On one helix of this target sits an aspartate that three different light-chain residues reach at once: a leucine, a tyrosine and a serine. The target is a glutaredoxin family protein from Nitrospinota, and the sequence here may be one domain of it. The binder is an antibody Fv, with a heavy and a light variable domain.

Target sequence: MPITLEILTKKDCCLCDDAKIIIDRVLQDYDARLIITDIESDNDLFEQYKEKIPVLKINEAEHFVFKVHEITLRKKLDKILRQEK

Starting design: VH: EVQLQESGPSLVKPSQTLSLTCSVTGDADSILKLSWIRKFPGNKLEYMGYIFKNGSASYHPSLKSRISITRDTSKNQHYLQLSSVTTEDTATYYCANGDFDYWGEGTLVTVSA VL: DIVLTQSPATLSVTPGDSVSLSCRASQSVYKLLHWYQQKSHESPRLLIKYAKNRVSGIPSRFSGSGSGTDFTLSINSVETEDFGMYFCQQSLESPTTFGGGTKLEIK

Predicted starting complex, target first:
């Protein structure tokens, strides 16, 4: 079952750009897909997340807010892959 | 540090299967994703597909009916098979790591009757 | 698939000239755009990662800029060893795709 990453983001967001770069670098080593969700496309998402971005979800659970820590992300993905064996 | 080297026949007849090997030397365990790329006459690059260390492979949609990428972990080798080739498959074939900072030297494969 | 359109197709210059090479994406790739050089009889060489980040060992005359859909590779004062092909590549969406390339040649 493939791992799904979802980043909640908006336009003109430096922290969001930094997070996307870290995620892209990690995904060169992990078989996972990325979904990018623009919170400005949905009023309920915007109201829920406008002061809480970026958010990175792994398999629908929130794992990072504001900053994605590369080493921690890799550990989380390694743990998921070991559990699927 | 890692070295990549492609090997295989330089001439393949139409309708046959093109088979190439990418040999990895040096720090082979650091290669978590291995990709195949080809360059056509006229300098167009085409990403063909990849395989992760765990054996999971993915292919460009235009090739998926006739491409297979596999690996042998005990030999540090990765394999490309492309079936039903035509003269349009004539290209220089490369293997590269996932970040594309290590490339093989490339091998020219000509498809000709 | 994300299409990357590079222009011009060929750029003829004299050593010492400064040039800009364009890469335009069919949809936003944010900053997930990378630049490669390929000289005759050589493998591609990564120059710039993530739109602007020069890879270690790449001369400072190479620089990248842009985000979203419009990206530029600039070479300040072209040297004779710079002639060859230049490609952009996006890493946002599988399959990863390359631009059609710009040939930098001596005038």
């Amino acid at each position: 079952m493939p791992i799904t990453l979802e980043i909640l983001t908006k336009k003109d967001c430096c922290l969001c750009d930094d997070a996307k770069i870290i995620i892209d670098r990690v995904l060169q080593d992990y078989d996972a897909r990325l979904i990018i969700t623009d919170i400005e496309s949905d009023n309920d998402l915007f109201e829920q997340y406008k002061e809480k971005i970026p958010v990175l979800k792994i398999n629908e659970a929130e794992h990072f807010v504001f900053k994605v820590h590369e080493i921690t992300l890799r550990k989380k993905l390694d743990k998921i892959l070991r559990q699927e064996k | 540090e890692v070295q990549l080297q492609e090997s295989g026949p330089s001439l393949v007849k139409p309708s046959q299967t093109l088979s190439l090997t990418c040999s990895v030397t040096g720090d082979a365990d650091s290669i978590l994703k291995l990709s195949w790329i080809r360059k056509f006459p006229g300098n167009k690059l085409e990403y063909m597909g990849y395989i992760f260390k765990n054996g999971s492979a993915s292919y460009h949609p235009s090739l998926k009916s006739r491409i297979s990428i596999t690996r042998d972990t005990s030999k540090n080798q990765h394999y490309l098979q492309l079936s039903s080739v035509t003269t349009e498959d004539t290209a220089t074939y490369y293997c590269a790591n996932g970040d594309f900072d290590y490339w093989g030297e490339g091998t020219l494969v000509t498809v000709s009757a | 698939d994300i299409v990357l359109t590079q222009s011009p197709a060929t750029l003829s210059v004299t050593p010492g000239d400064s040039v800009s090479l364009s890469c335009r994406a069919s949809q936003s790739v944010y900053k997930l755009l990378h630049w490669y050089q390929q000289k005759s009889h050589e493998s591609p060489r990564l120059l710039i990662k993530y739109a602007k980040n020069r890879v270690s060992g790449i001369p400072s005359r190479f620089s990248g800029s842009g985000s979203g859909t419009d990206f530029t590779l600039s070479i300040n004062s072209v040297e004779t060893e710079d002639f060859g092909m230049y490609f952009c590549q996006q890493s946002l969406e599988s399959p990863t795709t390359f631009g059609g390339g710009t040939k930098l040649e001596i005038k």

Residues are numbered straight along each chain. The shared aspartate is the target's Asp24. Around it the site is rich in acid, with Asp17, Asp29 and Asp31, but it also offers Lys20, the greasy Ile21 and Ile36, and the polar Gln28. The light chain covers Asp17 through Asp24 and Ile36, while the heavy chain covers Gln28 through Asp31.

All structures and binding effects below are computed, not measured. Whether any of these designs really binds is unknown. Each mutant is compared with the current lead, which at first is the starting design.

## Heavy G98D and light Y30W

Light Tyr30, in CDR-L1, lies against the target's Lys20 and Ile36. Heavy Gly98, in CDR-H3, only grazes Gln28. What happens if the tyrosine becomes a larger aromatic and the glycine gains a negative charge?

The G98D/Y30W mutant is predicted to bind far more weakly, so the current lead stays. Neither new side chain can be placed with confidence, and its contacts cannot be read. An added acid near so many target aspartates may be part of the problem, but the two swaps are not separated.

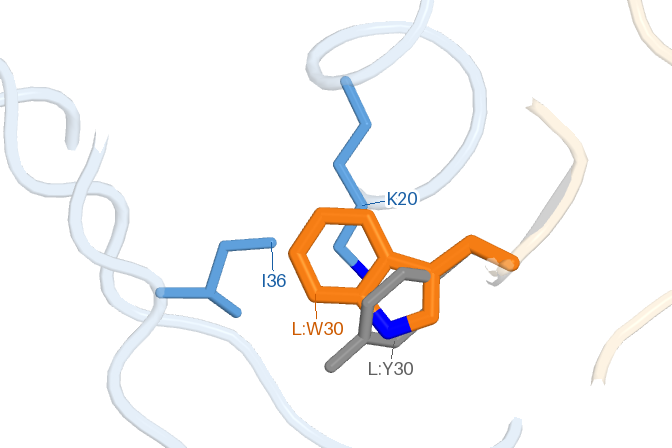
Close-up of light Y30W laid onto the earlier design's pose, with the old side chain gray, the new one orange and the target's Lys20 and Ile36 blue. Here and below, any dashes link polar atoms that lie close in one sampled model; the text counts only contacts that most of the models share.

## Heavy K33N and heavy F52Q

Heavy Lys33, in CDR-H1, hydrogen-bonds to the target's Gln28 and rests against it. Heavy Phe52, in CDR-H2, spreads over Asp29, Tyr30 and Asp31. Can two uncharged polar side chains do these jobs?

A large predicted loss follows, and both swaps are dropped. The model gives no reliable placement for either residue. Glutamine lacks the aromatic face that phenylalanine can offer the target's Tyr30, which may matter here, though K33N could share the blame.

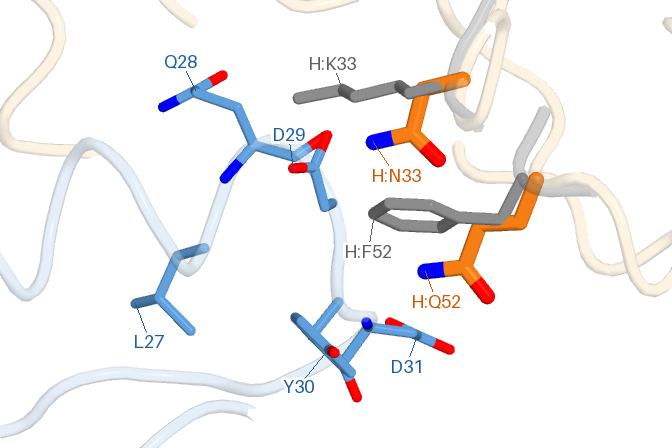
Close-up of heavy F52Q and K33N laid onto the earlier design's pose, with the target's Leu27, Gln28, Asp29, Tyr30 and Asp31.

## Heavy A28P, L32Y and F100L

Heavy Leu32, in CDR-H1, leans on the target's Asp29. Heavy Ala28, in the same loop, and heavy Phe100, in CDR-H3, make no steady contact. Does a tyrosine at 32 improve matters, with proline at 28 and leucine at 100 alongside?

By the score, the A28P/L32Y/F100L mutant is level with the current lead, which is kept. Tyr32 still rests on Asp29, and the other two positions remain out of contact. Elsewhere, light Lys31 loses its salt bridge with the target's Asp17. Small effects may be cancelling, but the contacts cannot show that.

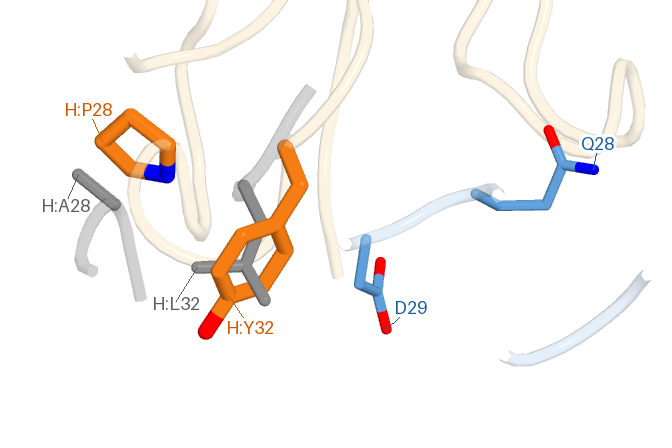
Close-up of heavy L32Y and A28P, with the target's Gln28 and Asp29.

## Heavy K33L, light L32N and light Y50K

This mutant changes three contact residues. Heavy Lys33 bonds to and covers Gln28. Light Leu32, in CDR-L1, nestles against the target's Ile21 and Asp24. Light Tyr50, in CDR-L2, covers the same pair and hydrogen-bonds to Asp24. Would leucine, asparagine and lysine serve as well in their places?

The combination is computed to be strongly unfavorable, and the current lead is unchanged. None of the three new residues has a dependable position. One plausible factor is that asparagine is a poorer partner than leucine for greasy Ile21, but no single swap can be held responsible.

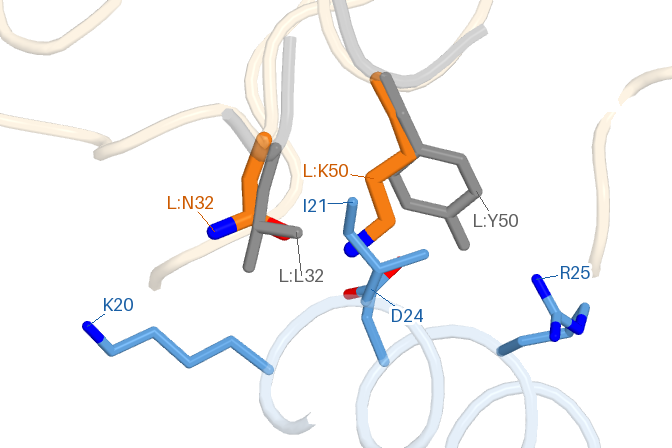
Close-up of light Y50K and L32N laid onto the earlier design's pose, with the target's Lys20, Ile21, Asp24 and Arg25.

## Heavy L32P and heavy F52L

Heavy Leu32 touches Asp29, and heavy Phe52 covers Asp29, Tyr30 and Asp31. Suppose 52 stays hydrophobic but loses its ring, while 32 becomes proline. Is greasiness alone enough?

This pair is expected to reduce affinity greatly, and neither swap is carried forward. The predicted interface is too uncertain to give contacts. Leucine is smaller than phenylalanine and not aromatic, so it may cover this patch less well. Proline, which restricts the backbone, is an equally possible cause.

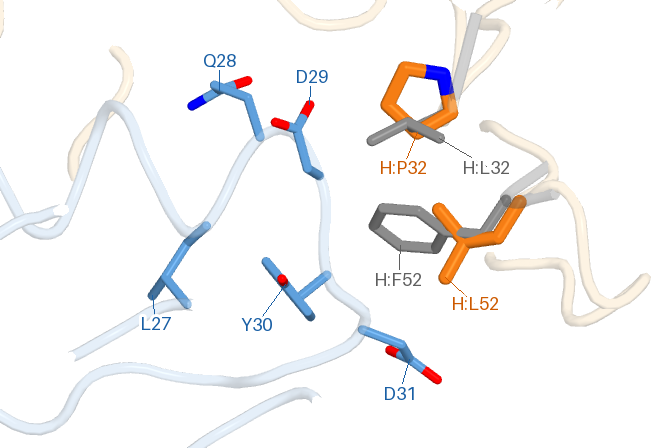
Close-up of heavy F52L and L32P, with the target's Leu27, Gln28, Asp29, Tyr30 and Asp31.

## Heavy F52W

Now heavy Phe52 changes alone, keeping an aromatic ring but a bigger one. Does tryptophan gain from its extra reach over Asp29, Tyr30 and Asp31?

The mutant is inferior by the score, a plain drop rather than a collapse, and phenylalanine stays. Trp52 keeps all three contacts and adds Gln28. Yet three polar links vanish: heavy Lys33 to Gln28, heavy Ser56 to Asp31, and light Lys31 to Asp17. The larger ring probably costs more in disturbed neighbors than it earns in added surface.

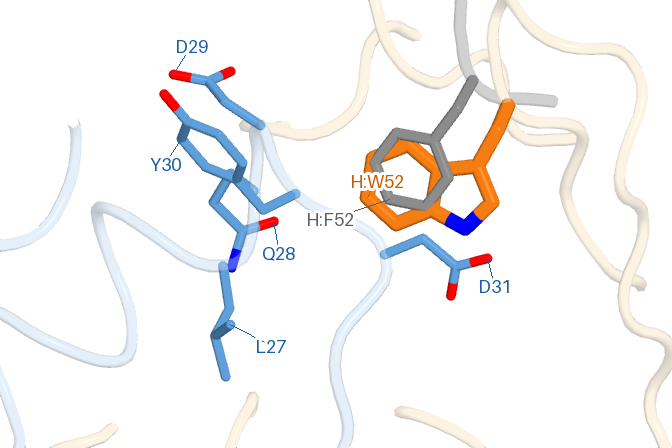
Close-up of heavy F52W, with the target's Leu27, Gln28, Asp29, Tyr30 and Asp31.

## Light Y30E

Light Tyr30 sits on Lys20 and Ile36. A glutamate could, in principle, pair with the lysine's positive charge. Is that a good trade for the ring?

No: this single swap brings a large predicted loss, and the tyrosine remains. Glu30 has no confident placement, so no salt bridge can be claimed. The likely reason is that a charged side chain is a poor match for Ile36, whatever it might offer Lys20.

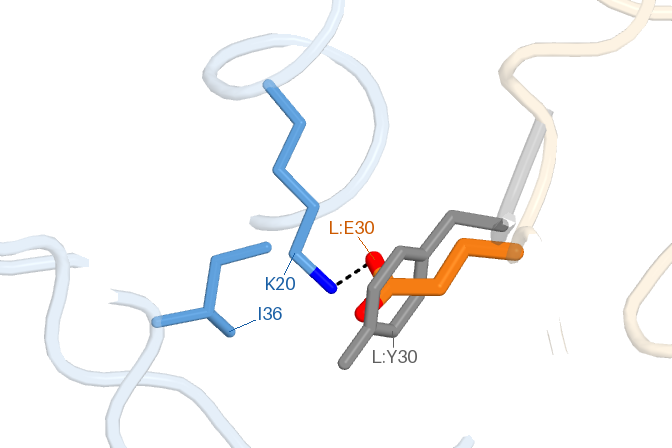
Close-up of light Y30E, with the target's Lys20 and Ile36.

## Light L32F

Light Leu32 fits against Ile21 and Asp24. Phenylalanine is also hydrophobic, only larger and aromatic. Does the added bulk help?

The mutant is predicted to bind far more weakly, and leucine is retained. With only one swap made, the loss belongs to it. Phe32 cannot be placed reliably, but since greasiness is preserved, size is the natural suspect: there may be no room for the ring.

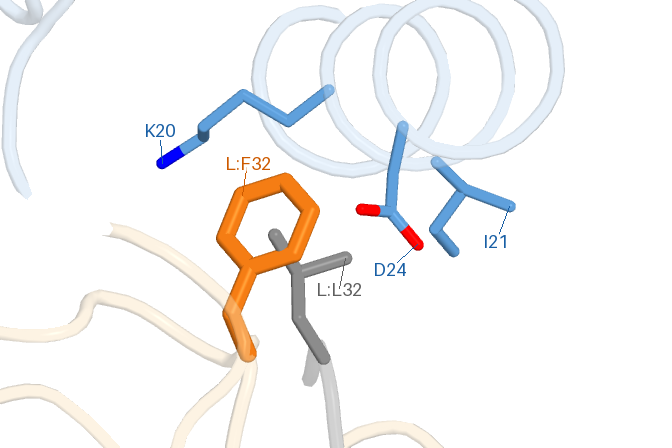
Close-up of light L32F, with the target's Lys20, Ile21 and Asp24.

## Light Y30V and light L32D

Both CDR-L1 contacts change here. Tyr30, against Lys20 and Ile36, becomes a small hydrophobic residue. Leu32, against Ile21 and Asp24, becomes an acid. How does the target's helix receive them?

Y30V/L32D is computed to be highly unfavorable, leaving the current lead in place. Again no trustworthy contacts emerge. An aspartate at 32 would bring negative charge toward the target's Asp24, a likely source of repulsion, although the loss of the tyrosine ring may contribute too.

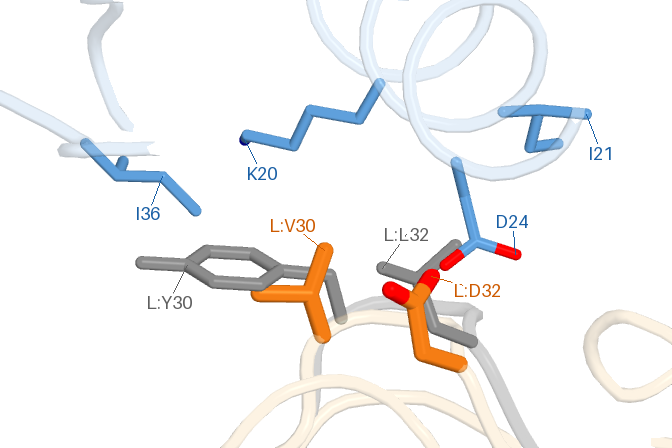
Close-up of light L32D and Y30V laid onto the earlier design's pose, with the target's Lys20, Ile21, Asp24 and Ile36.

## Heavy D99G

Heavy Asp99, in CDR-H3, rests against the target's Gln28. Glycine removes the whole side chain, and its charge with it. Is a contact being thrown away, or a burden?

The swap is predicted to enhance affinity by a clear margin, and D99G becomes part of the new current lead. Gly99 merely skims Gln28, and heavy Lys33 even loses its hydrogen bond there. Fewer contacts, then, but a better result. Removing an acid from the neighborhood of an acidic target surface is the probable benefit.

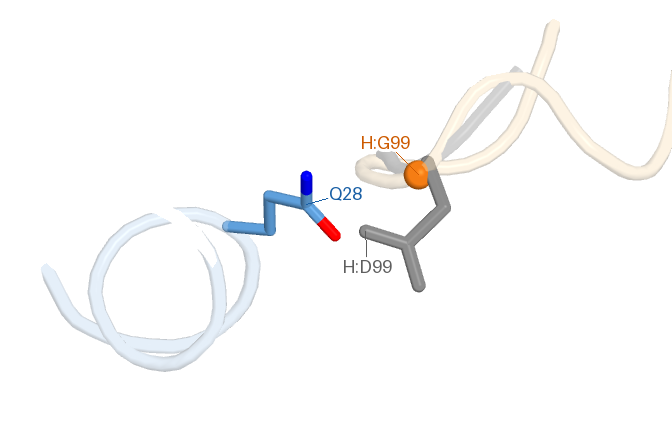
Close-up of heavy D99G, with the target's Gln28.

## Heavy I31V, heavy G99A and light P95L

Starting from the new lead, heavy Gly99 gains a methyl group beside Gln28. Heavy Ile31, in CDR-H1, is trimmed to valine, and light Pro95, in CDR-L3, becomes leucine. Neither of those two steadily touches the target. Can such quiet changes matter?

They do: the mutant is superior by the score, and all three swaps are carried forward. Ala99 still makes only slight contact with Gln28, while Val31 and Leu95 make none that lasts. The contacts do not explain the gain, nor do they say which swap supplies it.

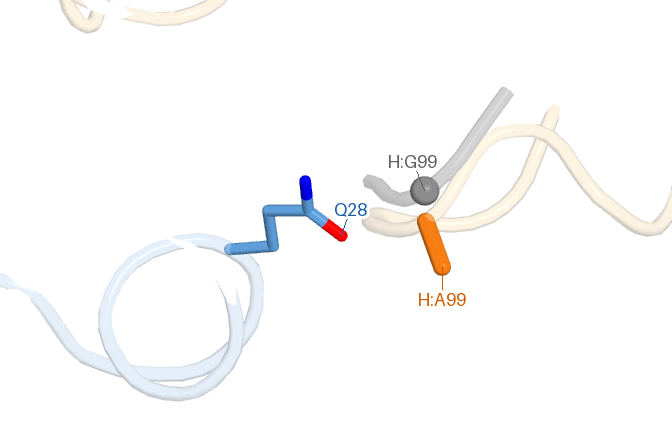
Close-up of heavy G99A, with the target's Gln28.

## Light S91G

Light Ser91, in CDR-L3, hydrogen-bonds to Asp24. In the current lead, light Tyr50 also bonds to the backbone of the target's Arg25. What if the serine loses its side chain?

The result is a plain predicted loss, and serine is kept. Gly91 has only a trace of contact with Asp24, and Tyr50's bond to Arg25 disappears as well. Glycine has no hydroxyl to offer the aspartate, which probably accounts for at least part of the change.

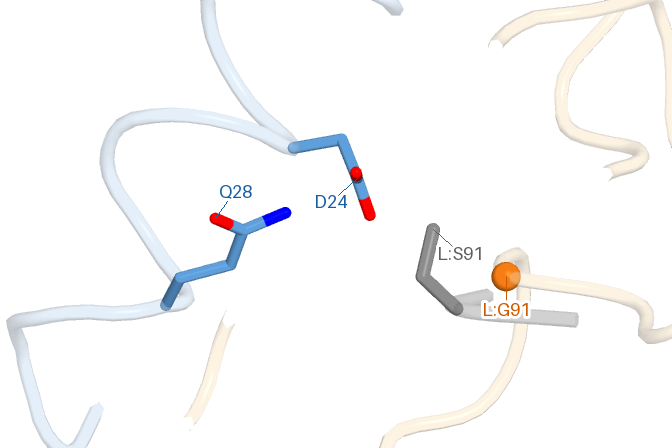
Close-up of light S91G, with the target's Asp24 and Gln28.

## Heavy F52E and light K49Q

Heavy Phe52 still covers Asp29, Tyr30 and Asp31. Light Lys49, a framework residue, just reaches Gln28. Replace the first with an acid and the second with a neutral amide: can the interface adapt?

Affinity is expected to fall steeply, and both swaps are rejected. Neither replacement settles into a believable position. Glutamate would face two target aspartates where a neutral ring had been, so repulsion is a reasonable suspicion. K49Q also removes a positive charge, and its share is unknown.

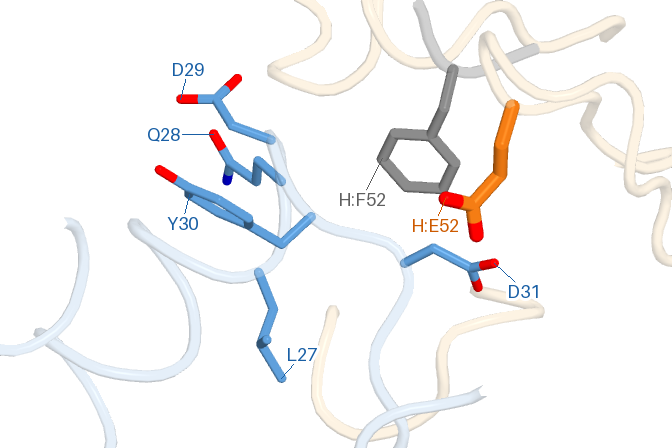
Close-up of heavy F52E, with the target's Leu27, Gln28, Asp29, Tyr30 and Asp31.

## Heavy S56G, light Y30D and light Y50M

Heavy Ser56, in CDR-H2, hydrogen-bonds to Asp31. Light Tyr30 lies on Lys20 and Ile36. Light Tyr50 covers Ile21 and Asp24, with hydrogen bonds to Asp24, Gln28 and the backbone of Arg25. Could a new charge pair at light 30 pay for glycine at 56 and methionine at 50?

The mutant suffers a large predicted loss, so the current lead holds. This time the contacts are readable. Asp30 does form a salt bridge with Lys20 and still touches Ile36. Met50 covers Lys20, Ile21 and Asp24 but makes no hydrogen bonds, Gly56 has no steady contact, and light Leu32 slips off Ile21 as the binder shifts. The lost polar links plausibly outweigh the one gained, though the swaps cannot be ranked.

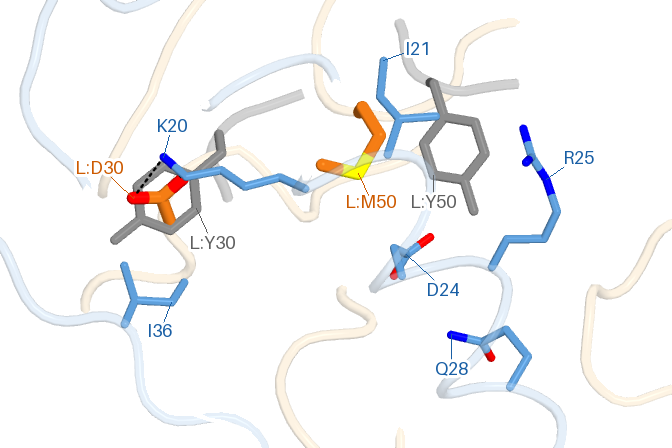
Close-up of light Y50M and Y30D, with the target's Lys20, Ile21, Asp24, Arg25, Gln28 and Ile36.

## Heavy L32K and heavy A99G

Heavy Leu32 rests on Asp29, an acid. Heavy Ala99 lightly touches Gln28. What does a lysine do at 32 while 99 returns to glycine?

The pair brings a clear predicted gain, and both swaps join the current lead. Lys32 lies against Asp29 as leucine did, and Gly99 keeps its faint contact with Gln28. A positive charge beside an aspartate is a sensible explanation, but A99G came along and may deserve some of the credit.

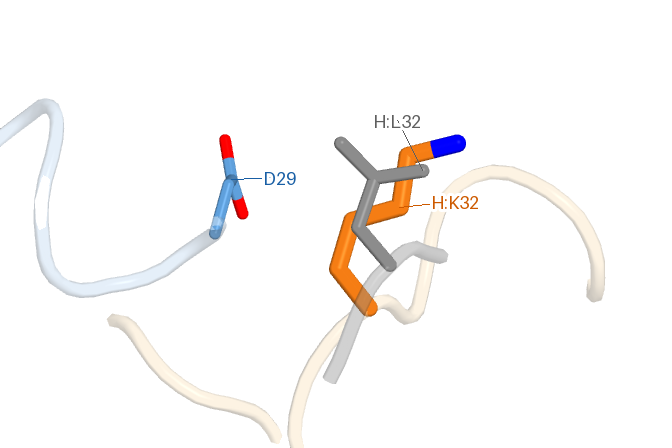
Close-up of heavy L32K, with the target's Asp29.

## Heavy K53R, light K52S and light E93Q

Three residues without steady target contact change together: heavy Lys53 in CDR-H2, light Lys52 in CDR-L2 and light Glu93 in CDR-L3. Does adjusting charge at the margins shift the balance?

Hardly at all: the mutant is predicted to bind about as well as the current lead, which remains. All three positions stay clear of the target, in keeping with the flat result.

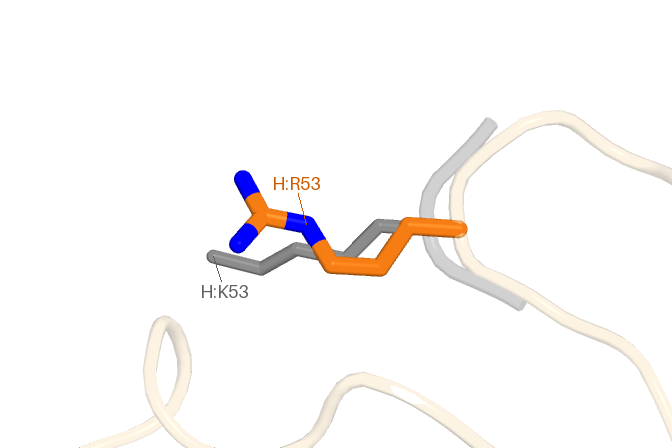
Close-up of heavy K53R, with no target residue close enough to be drawn.

## The design that emerges

The best design overall is the L32K/A99G mutant. Compared with the start it carries heavy I31V, L32K and D99G and light P95L, and it is predicted to bind far more tightly.

Final design: VH: EVQLQESGPSLVKPSQTLSLTCSVTGDADSVKKLSWIRKFPGNKLEYMGYIFKNGSASYHPSLKSRISITRDTSKNQHYLQLSSVTTEDTATYYCANGGFDYWGEGTLVTVSA VL: DIVLTQSPATLSVTPGDSVSLSCRASQSVYKLLHWYQQKSHESPRLLIKYAKNRVSGIPSRFSGSGSGTDFTLSINSVETEDFGMYFCQQSLESLTTFGGGTKLEIK

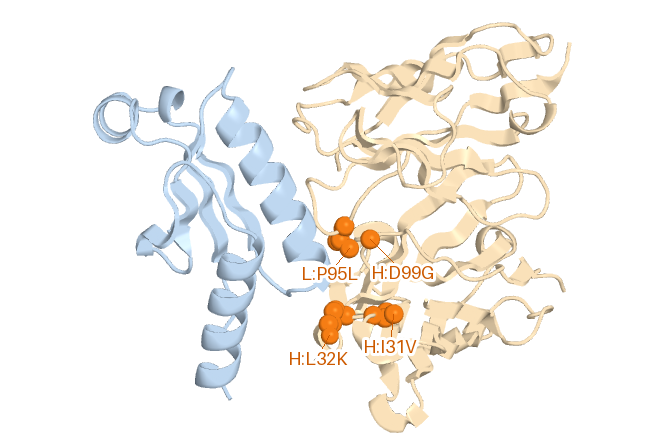
The whole final complex, with the target pale blue, the binder pale orange and the side chains that differ from the start shown as orange spheres.

## What this target wants from a binder

On the light chain, the predictions favor a tyrosine at 30, against Lys20 and Ile36. Glutamate alone fails badly there, and mutants with tryptophan, valine or aspartate also fail, though in company. Position 32 wants leucine, hydrophobic enough for Ile21 but no bulkier: phenylalanine alone is a heavy loss. Serine at 91 earns its place through Asp24. Tyrosine at 50 combines surface with hydrogen bonding, but it was only replaced alongside other residues, so its own weight is less certain.

On the heavy chain, phenylalanine at 52 suits the patch of Asp29, Tyr30 and Asp31. Tryptophan alone is worse, and the mutants with glutamine, leucine or glutamate fare worse still, each with a second swap. Lysine at 32 looks well matched to Asp29, with some doubt because 99 changed too. Lysine at 33 and serine at 56 are sensible to keep, though neither was tested alone. At 99, small and neutral beats aspartate.

The broad lesson is to respect the acidic surface. Be wary of adding acids to the binder, even near Lys20, and prefer neutral or positive side chains near the aspartates, provided they do not displace a well-fitted hydrophobic residue. Do not judge a swap by contacts alone: removing one at heavy 99 is predicted to help, and adding one at heavy 52 is predicted to hurt.